The target is L-cysteine S-thiosulfotransferase subunit SoxA, from bacteria.

Target sequence: MIQAFGSLAISFFLFTHSALADSRQSGYQLLSPTNQAMQNDMNLNPALFAVMDGEALWQEKSQANGKSCASCHGDVKQSMRGVFATYPKIMHQKLQNMEGQINACRTRHQHLPAFAYESKPMLALSTLIALQSRGLPIQAAPLGDVKKEYESGKNLYFQRIGQLNLSCAQCHDDRAGLKLGGSVIPQAHPTGYPIYRIEWQGMGSLQRRLRNCLSGVRAQTYAYGSNELIQIELYLMHRANGMIIESPGIRP

Starting minibinder: MMVFEVELKGKILKIQMEKKGDKWFTLVTENIKILKVAQLSDEEVKELFELLKKLGAKSIRRIE

The structures and outcomes described here are computed predictions, and none has been verified by measurement.

## Positions 31 and 39

Would the binder bind better or worse after Asn31→Lys and Gln39→Phe? Better, according to the prediction.

Gln39 hydrogen-bonds to the backbone of target Asn43. Phe39 gives up that bond but keeps the contact and also reaches target Leu48, a suitably greasy partner. Loop residue 31 gains a backbone hydrogen bond to target Gln201. Either edit could be responsible, and the gain comes despite losses elsewhere, including binder Lys20's salt bridge to target Glu55. This variant becomes the template for further edits.

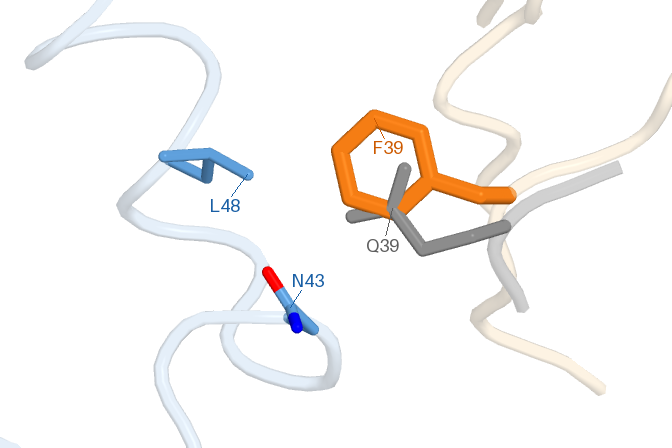
Gln39→Phe beside target Asn43 and Leu48, with the old side chain gray, the new one orange and target residues blue. Each close-up shows one of several predicted models, with close polar atoms joined by dashes; the discussion ignores those that don't recur across predictions.

## Positions 2 and 20

Do Met2→Lys and Lys20→Arg reduce the binder's affinity? No, predicted affinity increases.

Arg20, on the second strand, rests against target Met52 as lysine did and restores the salt bridge to target Glu55. Residue 2 has no lasting target contact either way, so arginine's reach is the likelier explanation. Both edits join the template.

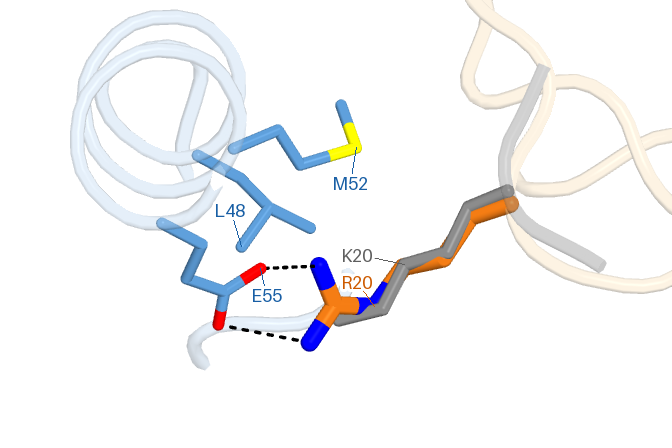
Lys20→Arg with target Leu48, Met52 and Glu55.

## Positions 18 and 25

Does the variant with Glu18→Ala and Phe25→Met hold onto the target as well as before? No, it is predicted to hold less well.

Phe25, on the third strand, spreads across target Pro46, Leu48, Phe49 and Met52, while methionine reaches only Leu48 and Phe49. Ala18 removes a negative charge near target Asp53 but also lets go of Met52. The lost nonpolar packing probably outweighs any electrostatic relief. Neither edit is kept.

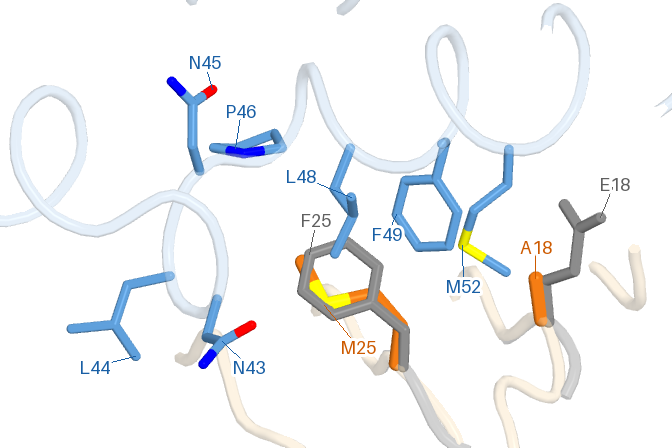
Phe25→Met and Glu18→Ala with target residues including Pro46, Leu48, Phe49 and Met52.

## Positions 16 and 32

If a variant with Gln16→Ala and Ile32→Val were made, would it lose grip? Yes, its modelled grip would loosen sharply.

In the template, Gln16 lies against target Phe49, and loop residue Ile32 against target Glu199. Both edits shorten a contacting side chain, but the variant has no reliable predicted placement, so the cause stays uncertain. The template stands.

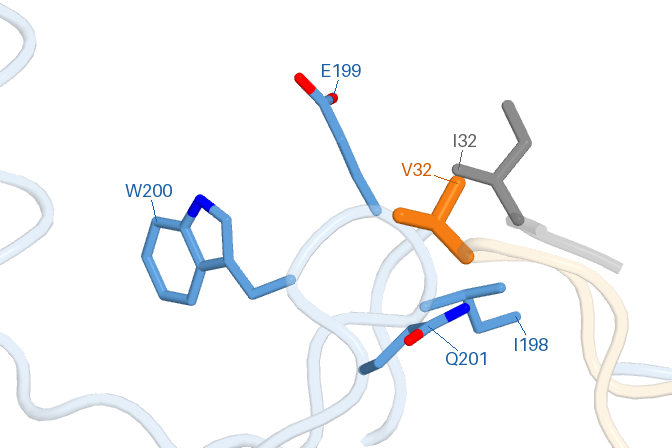
Ile32→Val, laid onto the template's pose, with target Ile198, Glu199, Trp200 and Gln201.

## Positions 17 and 39

Do Met17→Val and Phe39→His compromise recognition of the target? Yes, predicted recognition suffers badly.

Residue 17 only grazes target Phe49 in either form. His39 recovers the hydrogen bond to target Asn43's backbone but loses phenylalanine's packing against Asn43 and Leu48. New contacts elsewhere, including a salt bridge from binder Glu64 to target Lys120, do not compensate. Nonpolar coverage may matter more than a hydrogen bond here, though valine could also disturb its strand. Both edits are dropped.

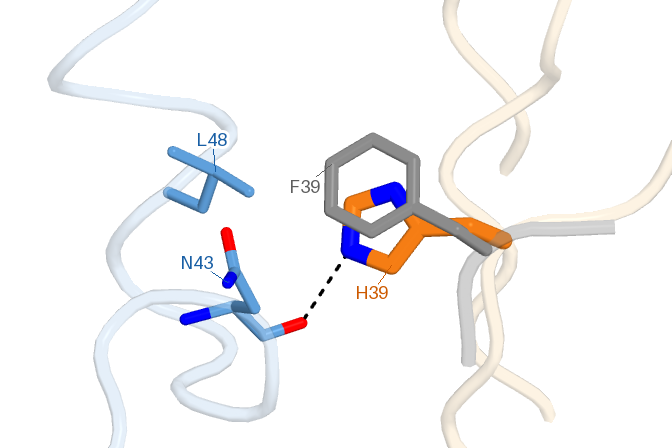
Phe39→His with target Asn43 and Leu48.

## Positions 18 and 27

If the template acquired Glu18→Lys and Leu27→Thr, which way would binding move? Downward, the prediction suggests.

Lys18 replaces a repulsion with a salt bridge to target Asp53, which ought to help. Thr27 still touches target Pro46 and Phe49, but it is smaller and more polar than leucine, making it the likelier culprit. Binder Val37 also loses target Met38. The template is unchanged.

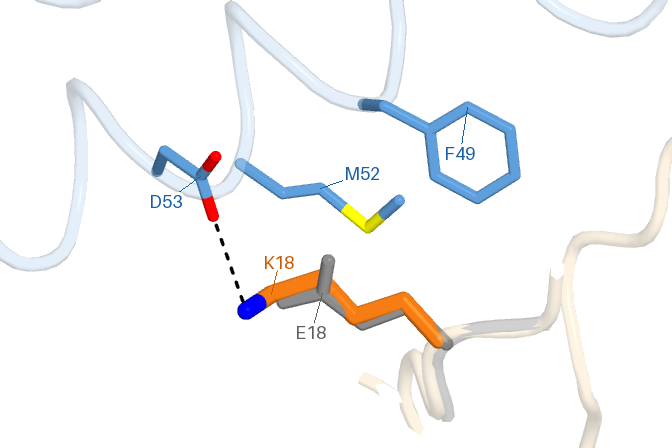
Glu18→Lys with target Phe49, Met52 and Asp53.

## Positions 18 and 25

Would binding be better or worse after Glu18→Lys and Phe25→Val? Much worse, by prediction.

The salt bridge from Lys18 to target Asp53 forms again. Val25, however, cannot reach target Pro46, and binder Val37 again slips off target Met38. Complementary charge apparently cannot make up for replacing a broad ring with a short branch. The variant is set aside.

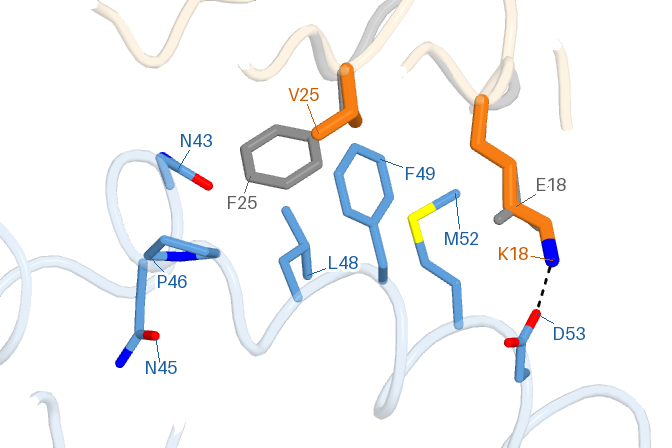
Phe25→Val and Glu18→Lys with target residues including Pro46, Leu48, Phe49, Met52 and Asp53.

## Positions 25 and 39

Do Phe25→Ile and Phe39→His reduce affinity? Yes, computed affinity falls steeply.

Ile25 misses target Pro46, so being hydrophobic seems insufficient at this position. His39 hydrogen-bonds to target Asn43's backbone but leaves Leu48. Binder Ile32 and Val37 also lose contacts. The two edits' shares cannot be separated, and the template keeps both phenylalanines.

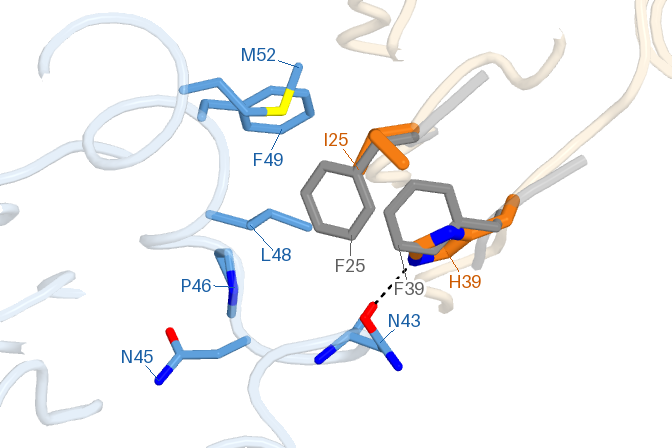
Phe25→Ile and Phe39→His with target residues including Asn43, Pro46, Leu48, Phe49 and Met52.

## Positions 31 and 32

Does the variant with Lys31→Tyr and Ile32→Tyr hold on as well as before? Yes, about as well in the prediction.

Residue 31 bonds to target Gln201 through the backbone, which a new side chain need not disturb. Tyr32 leans on target Glu199 just as isoleucine does. The loop seems to accommodate rings without profiting from them, and neither edit is adopted.

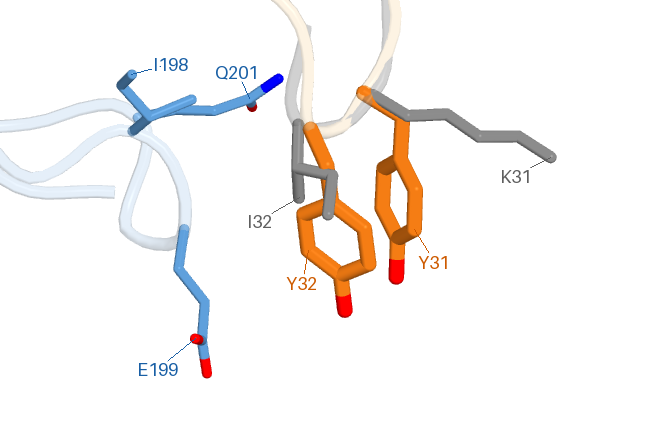
Ile32→Tyr and Lys31→Tyr with target Ile198, Glu199 and Gln201.

## Positions 14 and 37

Would a variant with Lys14→Ala and Val37→Thr lose grip? No, its predicted grip stays about the same.

Lys14 only brushes target Gln201, so alanine sacrifices little. On the fourth strand, Val37 contacts target Met38 and Leu44. Similarly shaped threonine keeps Leu44, exchanges Met38 for Pro46, and hydrogen-bonds to Leu44's backbone. With some added packing from binder Phe25 and Ile32, this looks like an even trade. The template stays.

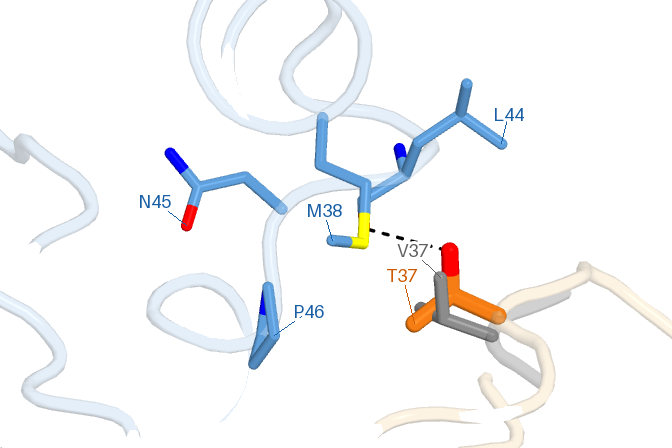
Val37→Thr with target Met38, Leu44, Asn45 and Pro46.

## Positions 18 and 33

Do Glu18→Lys and Lys33→Ala compromise recognition? No, modelled recognition improves.

Lys18 keeps its contacts with target Phe49 and Met52 and pairs with Asp53, this time with Phe25 and Leu27 intact. Ala33 gives up only a glancing touch on target Ile198. Nearby, binder Ile32 settles against target Ile198 and Gln201, while Lys31 loses its backbone hydrogen bond. The charge reversal is a plausible cause, though the loop's adjustment may contribute. Both edits enter the template.

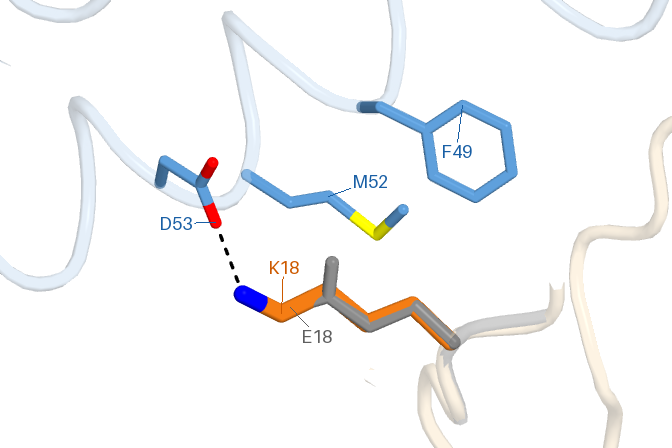
Glu18→Lys with target Phe49, Met52 and Asp53.

## Positions 18 and 20

If the template acquired Lys18→Asn and Arg20→Leu, which way would binding move? Far downward, as computed.

These edits remove the positive charges that pair with target Asp53 and Glu55. No trustworthy bound arrangement emerges, so new contacts cannot be read, but losing both salt bridges is a reasonable explanation. Lys18 and Arg20 remain.

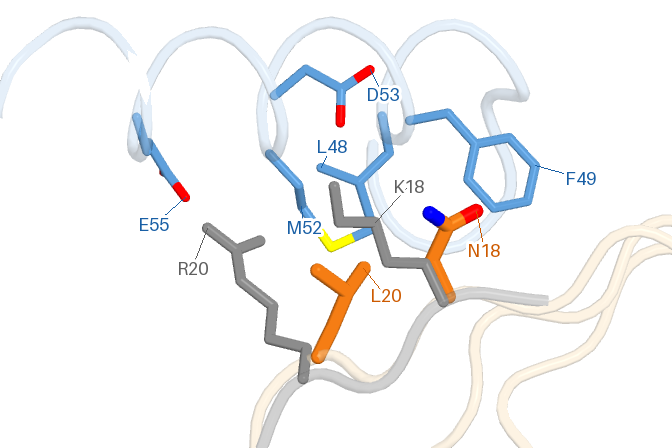
Arg20→Leu and Lys18→Asn, laid onto the template's pose, with target residues including Met52, Asp53 and Glu55.

## Positions 17 and 34

Would the binder fare better or worse after Met17→Phe and Ile34→Glu? Binding is predicted to be far worse.

Ile34, on the fourth strand, nestles against target Met38 and Ile198. Glutamate holds neither, probably because its charge suits these nonpolar partners poorly. Binder Ile32 and Val37 also lose contacts, despite gains elsewhere. Phe17 remains marginal to target Phe49, though its bulk might affect the fold. Neither edit is retained.

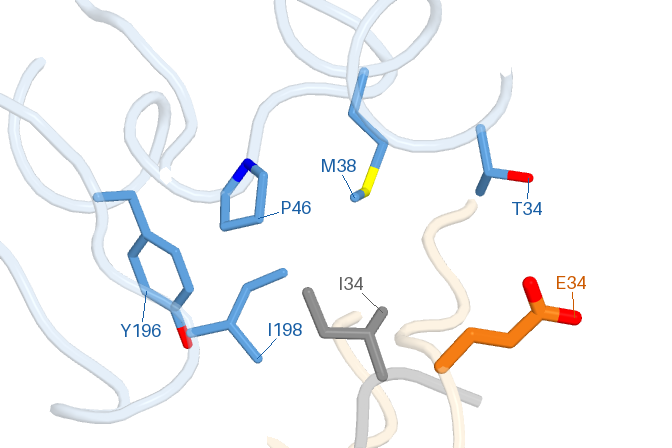
Ile34→Glu with target residues including Met38, Tyr196 and Ile198.

## Positions 25 and 27

Do Phe25→His and Leu27→Ile reduce affinity? Yes, expected affinity drops greatly.

His25 hydrogen-bonds to target Asn45's backbone but abandons Pro46 and Met52, and binder Phe39 loses target Leu48. Ile27 preserves leucine's contacts with target Pro46 and Phe49. That points toward the smaller, polar ring at position 25 as the main problem. The template is unchanged.

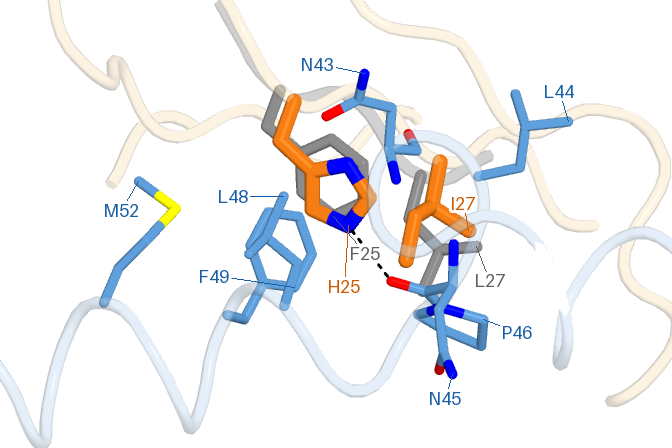
Phe25→His and Leu27→Ile with target residues including Asn45, Pro46, Leu48, Phe49 and Met52.

## Positions 16 and 17

Does the variant with Gln16→Lys and Met17→Ile still hold on as well? Yes, the predicted hold is similar.

Lysine's long side chain lies against target Phe49 as glutamine's does, suggesting that length matters more than the end group. Residue 17 still only skims Phe49. The edits are not carried forward.

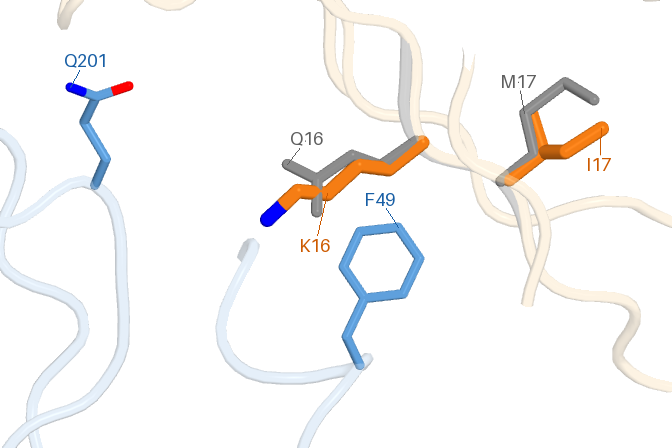
Gln16→Lys and Met17→Ile with target Phe49 and Gln201.

## Positions 25 and 31

Would a variant with Phe25→Gln and Lys31→His lose grip? Yes, its predicted grip would loosen drastically.

The variant cannot be placed on the target with confidence. Lys31 has only a faint contact with target Gln201, whereas Phe25 spans target Asn45, Pro46, Leu48, Phe49 and Met52. Putting a polar amide on that mostly hydrophobic patch is the probable cause. Both edits are discarded.

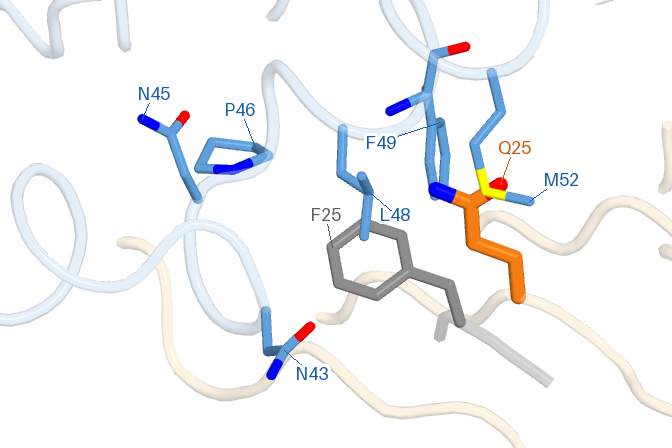
Phe25→Gln with target residues including Asn45, Pro46, Leu48, Phe49 and Met52.

## What SoxA wants from a binder

The best design carries Met2→Lys, Glu18→Lys, Lys20→Arg, Asn31→Lys, Lys33→Ala and Gln39→Phe. It is predicted to bind far better than the start, with a confidently modelled interface.

Final minibinder: MKVFEVELKGKILKIQMKKRGDKWFTLVTEKIAILKVAFLSDEEVKELFELLKKLGAKSIRRIE

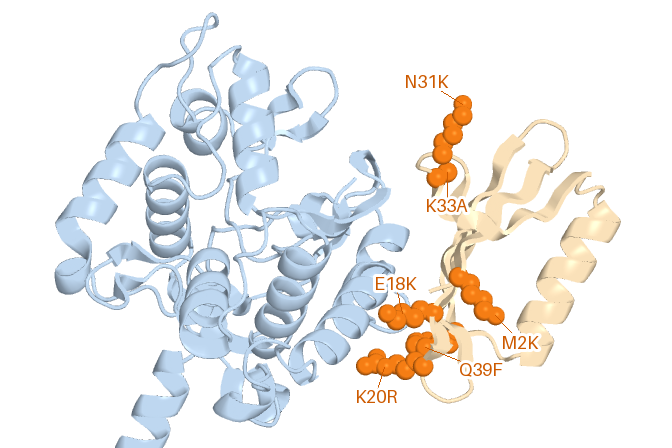
The final complex, with the target pale blue, the binder pale orange and side chains that differ from the start as orange spheres.

The predictions favor broad nonpolar coverage of the target helix bearing Pro46, Leu48, Phe49 and Met52. Binder Phe25 is central, flanked by Leu27 and Phe39, with a long side chain at 16 against target Phe49. Beside this patch, they favor positive charges, with binder Lys18 facing target Asp53 and Arg20 facing Glu55. Binder Ile34 supplies a second hydrophobic contact at target Met38 and Ile198.

Binder positions 14, 31 and 37 look more forgiving, and 32 accepts isoleucine or tyrosine. Since edits came in pairs, each assignment is an inference. The predictions argue against smaller or polar replacements for Phe25, threonine at 27, histidine at 39, glutamate at 34, shortening 16 and 32 together, and removing both salt bridges.